# Nanobody variants against a GRAM domain-containing protein

The target is a GRAM domain-containing protein from Nocardia.

Target sequence: MGLWIGSPELDASEKVIWQQLANRTQGGRAVGGRLYLTGARLLFVPNHLDALTGGKRWEVSLGQVRAVGRQSPDGGLFSGGLRTRLLIETDTGTELFVIGQLDEVIEILETAVPL

Starting nanobody, numbered sequentially rather than by an antibody scheme: QVQLVESGGGLVQAGGSLRLSCAASGRIGGFEIMGWYRQAPGKQRELVAAITVSGRTTYGDFVKGRFTISRGNAKNTVYLQMNSLSVEDTAVYYCAASDIVRWRRGTYDESDFQYWGQGTQVTVSS

Predicted structure:
Amino acid sequence: MGLWIGSPELDASEKVIWQQLANRTQGGRAVGGRLYLTGARLLFVPNHLDALTGGKRWEVSLGQVRAVGRQSPDGGLFSGGLRTRLLIETDTGTELFVIGQLDEVIEILETAVPL
Amino acid sequence: QVQLVESGGGLVQAGGSLRLSCAASGRIGGFEIMGWYRQAPGKQRELVAAITVSGRTTYGDFVKGRFTISRGNAKNTVYLQMNSLSVEDTAVYYCAASDIVRWRRGTYDESDFQYWGQGTQVTVSS
């Protein structure tokens, strides 16, 4: 059973450029899963255990990303707020992720996303 | 409670150098980003240099390699070494810091900076 993570459900010609495990801040909790970058969008797919307990998929087209960045810890014990988080600002709001090798991730996103 | 205090400004002849310092107080941890902005009379405030907690640096286009930003051993201190100064560098220089970093269009948005110092005057004479 484990922490299987489902398919990102890509369009027929869509390919994953980069992917990495991440914890997405969702309200007062951190949802485990995987963050995907394609030529068209960013996608977050929760692992099965978090999905069963209300963890949600998230996506945004690259054209709707307004900024990438980072946010210092804010003290949230269960949201991922004890770690510096990747910040993705979109037309619909701000998303925060705990993710390894944050500086390298930001460089990847800065190159691939039309900012 | 957060306060940023600049020092090191003053009068310098063209071609000369100055080193600006900024120390922050009023909080326990460091900031995600610290940096310097400047404003000359009649001009808009513009980014001079910024450095993130991880050491990534960004410079305004006008710097052209003449300035170097660095962090001090104290995590709440930032320096700006300014070399080869010209009259066009005359301005008030402001220290700025934030807990949030947003990268847009090759720079950091001025509105992202949460804390600002009072500024220090740099005057370059010909």

Binding has not been measured, and every structure and outcome described here is a computed prediction.

1. The first round changes the nanobody's glutamate 32 to arginine. This CDR1 glutamate forms a salt bridge with the target's Arg70, rests against Gln71 and Ser72, and hydrogen bonds to Thr84. Predicted binding is reduced, so the starting design remains the running best. The variant cannot be placed reliably on the target, but a likely cause is that attraction to Arg70 becomes repulsion between two positive charges.

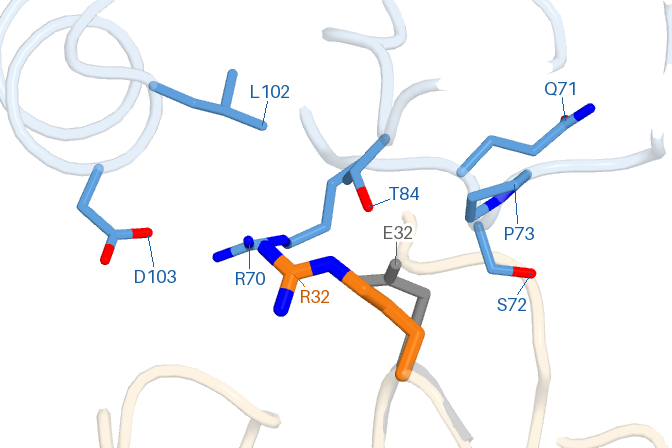
Glutamate 32 to arginine, overlaid on the earlier pose near target Arg70 and Thr84, with the old side chain gray, the new one orange and target residues blue. These views use one predicted model apiece and draw its polar contacts as dashes; the text counts only contacts that most of the models share.

2. Three CDR3 mutations come together: aspartate 99 to arginine, valine 101 to threonine and arginine 104 to tyrosine. Asp99 and Val101 make backbone hydrogen bonds with target Ser72 and Arg70, respectively, while Arg104 touches target Ala67 and pairs with Glu89. The variant underperforms in silico and is dropped. Its pose is uncertain, and although a lost salt bridge could contribute, the three effects cannot be separated.

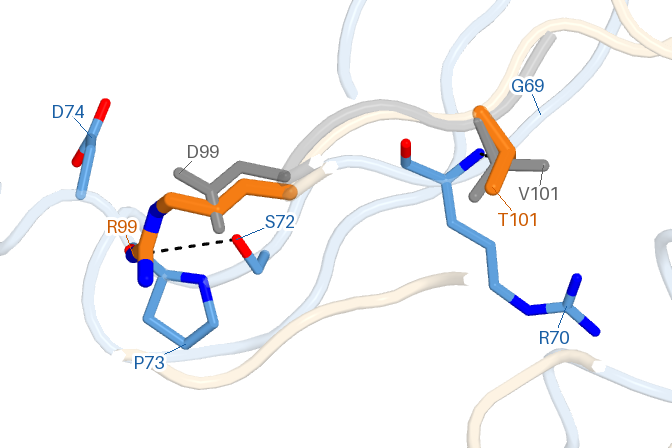
Aspartate 99 to arginine and valine 101 to threonine, near target Arg70, Ser72 and Asp74.

3. In CDR2, serine 54 to glycine is combined with arginine 56 to proline. The serine hydrogen bonds to target Arg70 and Asp103, and the arginine forms a salt bridge with target Glu110. This variant is expected to be a weaker binder than the start. No dependable pose emerges. Neither replacement has a polar side chain, and both alter backbone flexibility, so lost contacts or a reshaped loop may be responsible.

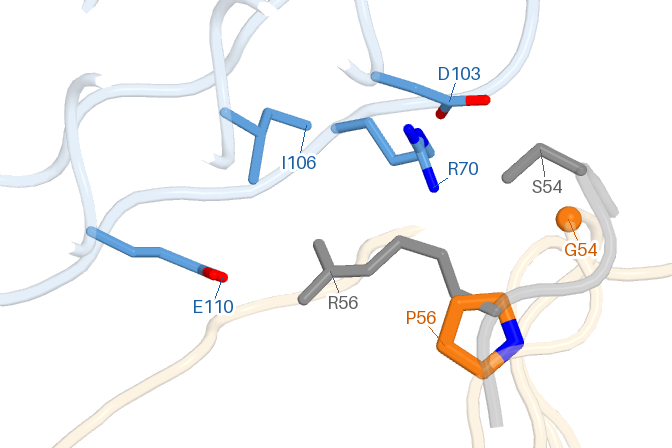
Serine 54 to glycine and arginine 56 to proline, near target Arg70, Asp103 and Glu110.

4. Serine 54 to tyrosine is paired with arginine 102 to tyrosine. The serine bonds to target Arg70 and Asp103, while the CDR3 arginine lies against target Ala67 and pairs with Glu89. Predicted binding is reduced, and the start is retained. The new contacts are unresolved, but crowding at position 54 and loss of charge at 102 are both plausible costs.

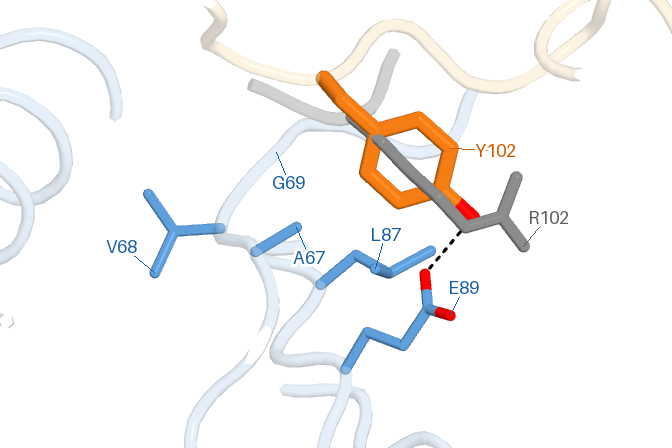
Arginine 102 to tyrosine, near target Ala67, Leu87 and Glu89.

5. This round changes glutamate 32 to tryptophan and arginine 105 to leucine. The glutamate is the charge partner of target Arg70, whereas the CDR3 arginine only grazes target Leu115. In silico, the pair underperforms the start and is set aside. There is no trustworthy pose to inspect. Both substitutions tried at position 32 remove its negative charge, which suggests that the acid matters, although the second mutation clouds the comparison here.

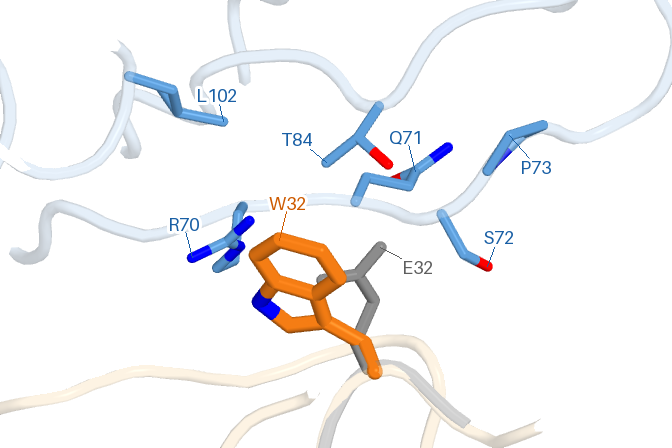
Glutamate 32 to tryptophan, overlaid on the earlier pose near target Arg70, Gln71, Ser72 and Thr84.

6. Two CDR2 neighbours change, valine 53 to tryptophan and serine 54 to asparagine. The valine scarcely reaches target Arg70, while the serine bonds to both Arg70 and Asp103. Predicted binding is improved, and this becomes the running best. Trp53 lies against those two target residues, and Asn54 holds no persistent contact. Elsewhere, the nanobody's Arg105 engages target Pro114 and Leu115. The broad indole ring may help by burying more surface, though neither mutation is tested alone.

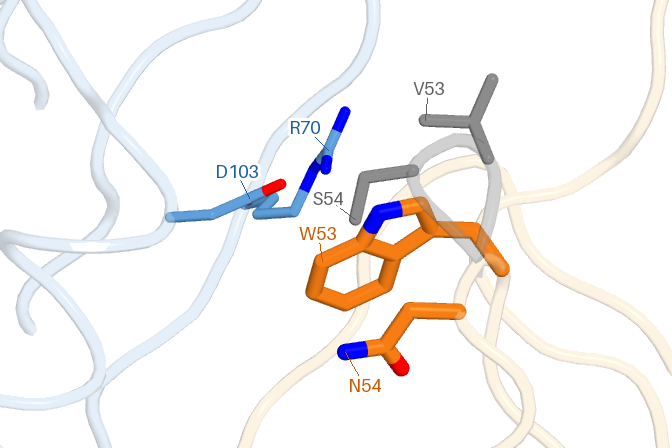
Valine 53 to tryptophan and serine 54 to asparagine, near target Arg70 and Asp103.

7. The single mutation is aspartate 99 to leucine, at a CDR3 position whose backbone pairs with that of target Ser72. The variant outperforms the running best in silico and replaces it. Leu99 keeps the backbone bond and adds packing against target Ser72 and Asp74, while the nanobody's Trp103 gains contact with target Arg70. Leucine probably helps by covering this loop without placing a negative charge near Asp74.

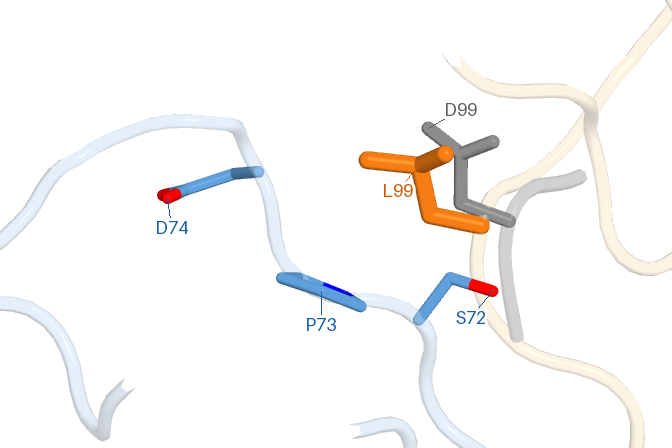
Aspartate 99 to leucine, near target Ser72, Pro73 and Asp74.

8. In CDR3, isoleucine 100 to threonine accompanies arginine 102 to tyrosine. The isoleucine rests on target Gln71, and the arginine touches target Ala67 and pairs with Glu89. The result is expected to be a weaker binder and is not kept. Thr100 makes only glancing contacts. Tyr102 lies across target Ala67, Leu87 and Glu89 but cannot form a salt bridge, and the bridge from nanobody Arg56 to target Glu110 also disappears. Aromatic packing seems a poor exchange for these charge pairs.

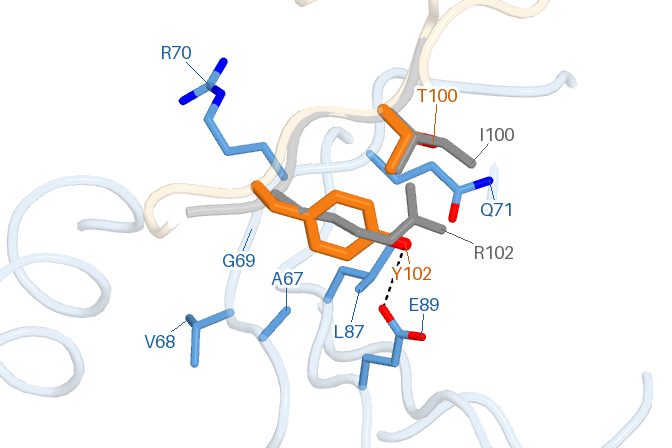
Arginine 102 to tyrosine and isoleucine 100 to threonine, near target Ala67, Gln71, Leu87 and Glu89.

9. Glycine 29 to phenylalanine in CDR1 is combined with tryptophan 53 to serine in CDR2. The glycine has no lasting contact, while the tryptophan covers target Arg70 and Asp103. Predicted binding is improved, and both mutations are carried forward. Phe29 settles on target Pro73, Ser53 hydrogen bonds to target Arg70, and the nanobody's Arg27 and Gly30 gain bonds to target Ser72. Aromatic rings often stack well on proline, and the serine's bond may offset the lost indole, but their separate shares are unknown.

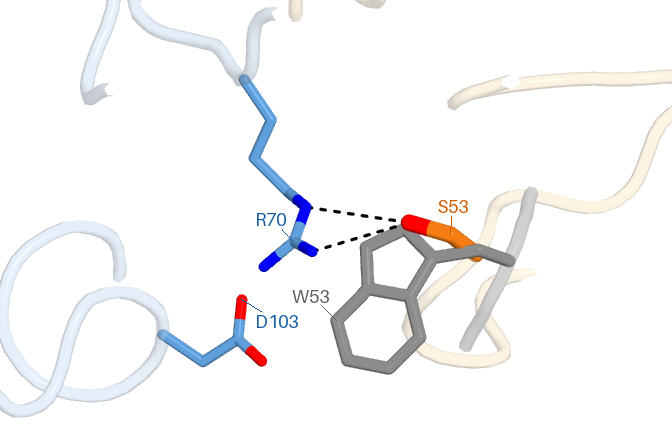
Tryptophan 53 to serine, near target Arg70 and Asp103.

10. The mutations are glycine 30 to proline, isoleucine 100 to threonine and arginine 105 to lysine. The glycine's backbone bonds to target Ser72, the isoleucine touches target Gln71 and Leu87, and the arginine both touches and bonds to target Leu115. The combination is expected to be a stronger binder and becomes the running best. Pro30 retains its bond, Thr100 adds a hydrogen bond to target Gln71, and Lys105 keeps only the packing. Proline may stiffen CDR1 usefully. Thr100 also appears in the losing pair of round 8, so it cannot simply be given the credit.

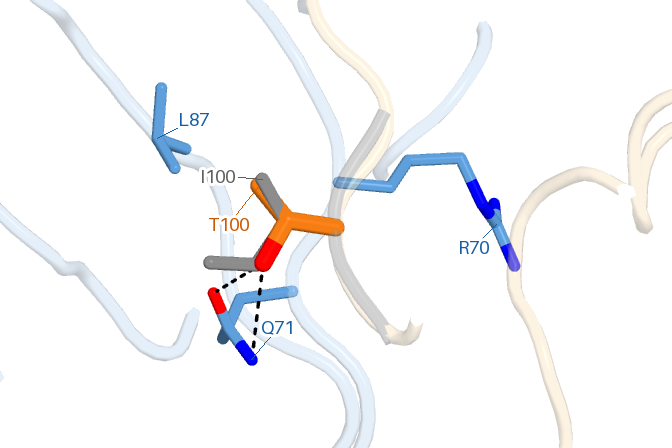
Isoleucine 100 to threonine, near target Arg70, Gln71 and Leu87.

11. This round changes asparagine 54 to serine, threonine 100 to valine and tryptophan 103 to valine. The asparagine now bonds to target Asp103 and the threonine to target Gln71. The tryptophan pairs its backbone with target Val68 and covers Gly69, Arg70 and Ile106. Predicted binding is greatly reduced, and the running best stands. Ser54 only brushes target Arg70, and Val100 packs without the hydrogen bond. Val103 keeps its backbone bond but instead touches target Val68 and Glu110. Any of these changes could contribute.

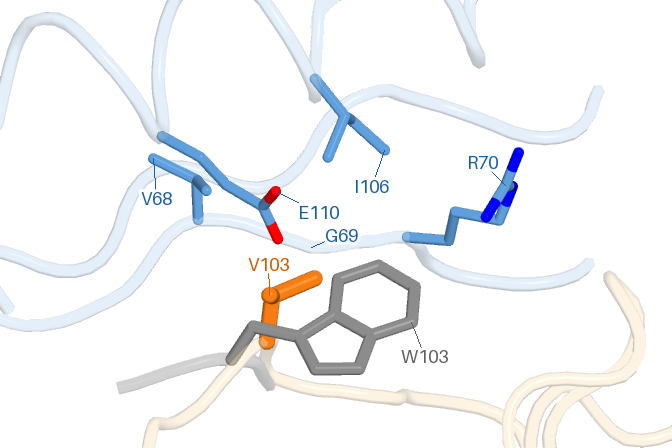
Tryptophan 103 to valine in the triple variant, near target Val68, Gly69, Arg70 and Ile106.

12. Tryptophan 103 to valine is now made alone, removing the ring that spans target Gly69, Arg70 and Ile106. The variant underperforms in silico by a wide margin and is discarded. Val103 again preserves the backbone bond to target Val68, which points to the side chain as the cause. Valine is probably too small to fill the space over the target's glycine. The nanobody's Arg104 also loses its salt bridge with target Glu89.

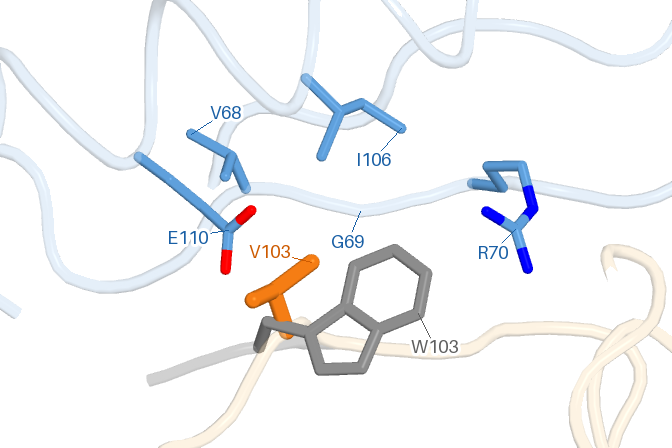
Tryptophan 103 to valine alone, near target Val68, Gly69, Arg70, Ile106 and Glu110.

13. Arginine 102 to valine replaces one of the two CDR3 residues that pair with target Glu89. A much weaker binder is expected, so the arginine stays. Val102 touches target Ala67 and Glu89 without offering a charge, and the nanobody's Phe29 loses contact with target Asp74 and Gly75. Together with the tyrosine variants, this suggests that position 102 needs a positive charge more than it needs packing.

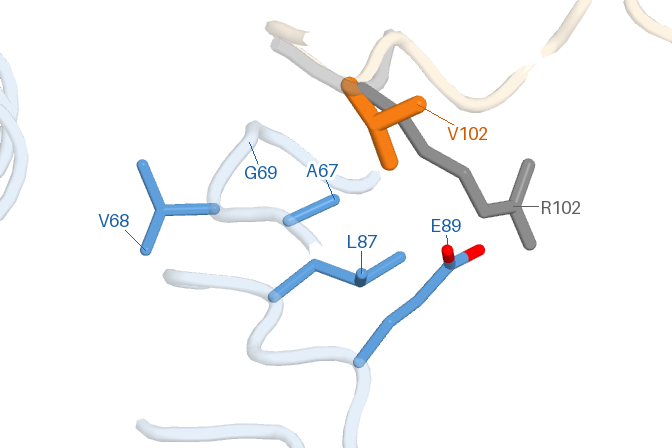
Arginine 102 to valine, near target Ala67, Leu87 and Glu89.

14. Leucine 99 to aspartate is paired with valine 101 to aspartate. The old residues rest on target Ser72 and Arg70, respectively, and bond to their backbones. Predicted binding is sharply reduced, and neither mutation is kept. Those backbone bonds survive, and Asp101 forms a salt bridge with target Arg70, but the nanobody's Glu32 and Ser53 lose their bonds to that arginine. The new acid may merely displace existing partners, while Asp99 undoes the favourable change of round 7.

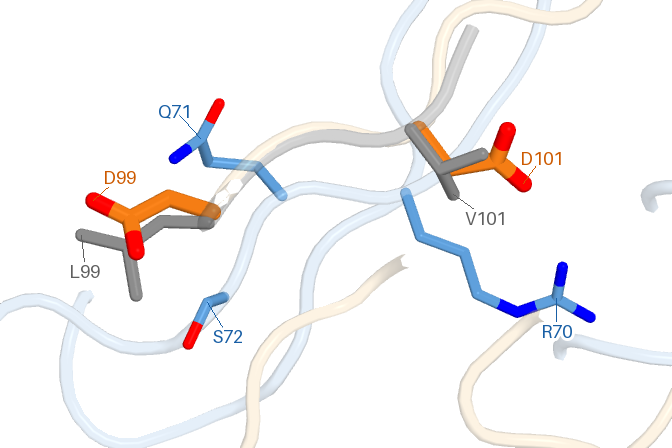
Leucine 99 to aspartate and valine 101 to aspartate, near target Arg70, Gln71 and Ser72.

15. Arginine 104 to proline alters the CDR3 residue that lies on target Ala67 and also pairs with Glu89. In silico the variant underperforms heavily, leaving the running best in place. Pro104 contacts target Leu115 instead, and the nanobody's Lys105 loses its hold there. The missing salt bridge is a likely cost, although proline may also distort the backbone beside the nanobody's Trp103.

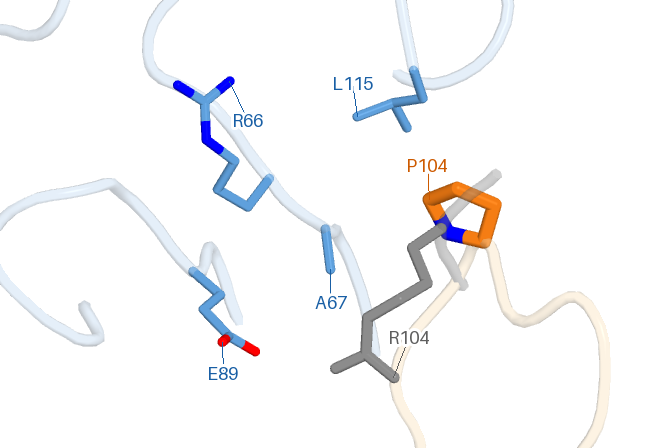
Arginine 104 to proline, near target Arg66, Ala67, Glu89 and Leu115.

16. Phenylalanine 29 to methionine comes with serine 53 to arginine. The phenylalanine covers target Pro73, Asp74 and Gly75, and the serine bonds to target Arg70. Predicted binding is reduced, and the pair is dropped. Met29 touches only target Pro73. Arg53 finds a hydrogen bond to target Thr84 but brings its positive charge close to Arg70. Thinner packing and charge repulsion may both count against it.

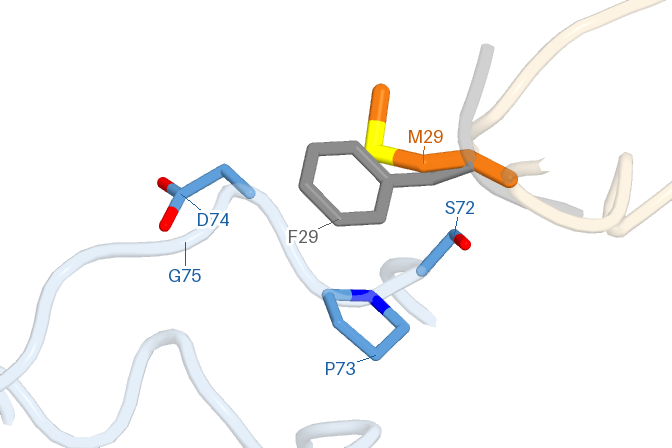
Phenylalanine 29 to methionine, near target Ser72, Pro73, Asp74 and Gly75.

The best design overall comes from round 10. It differs from the start by Phe29, Pro30, Ser53, Asn54, Leu99, Thr100 and Lys105. Its interface is confidently predicted, and it is expected to be a far stronger binder than the starting nanobody.

Final sequence: QVQLVESGGGLVQAGGSLRLSCAASGRIFPFEIMGWYRQAPGKQRELVAAITSNGRTTYGDFVKGRFTISRGNAKNTVYLQMNSLSVEDTAVYYCAASLTVRWRKGTYDESDFQYWGQGTQVTVSS

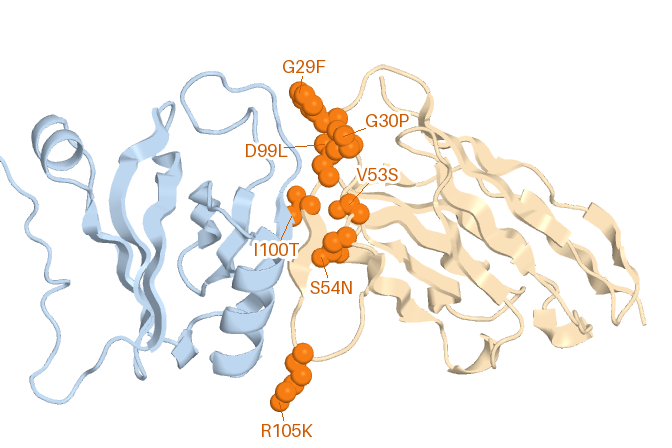
The final complex, with the target pale blue, the nanobody pale orange and side chains that differ from the start as orange spheres.

The predictions favour a CDR3 that runs alongside the target's strand, with backbone bonds from nanobody positions 99, 101 and 103 to target Ser72, Arg70 and Val68. Single mutations give the clearest support to a large aromatic residue at 103, arginines at 102 and 104 facing target Glu89, leucine rather than aspartate at 99, and an acid at 32 facing target Arg70.

Less certainly, because the evidence comes from combined mutations, they favour an aromatic ring at 29 over the target's Pro73 loop, proline at 30 and valine at 101. Neutral hydrogen-bonding side chains appear to suit 53, 54 and 100, as does an arginine at 56 facing target Glu110. The changes to avoid are positive charges beside target Arg70, extra acids that compete for it, a small side chain at nanobody position 103, and trading either salt bridge to target Glu89 for packing alone.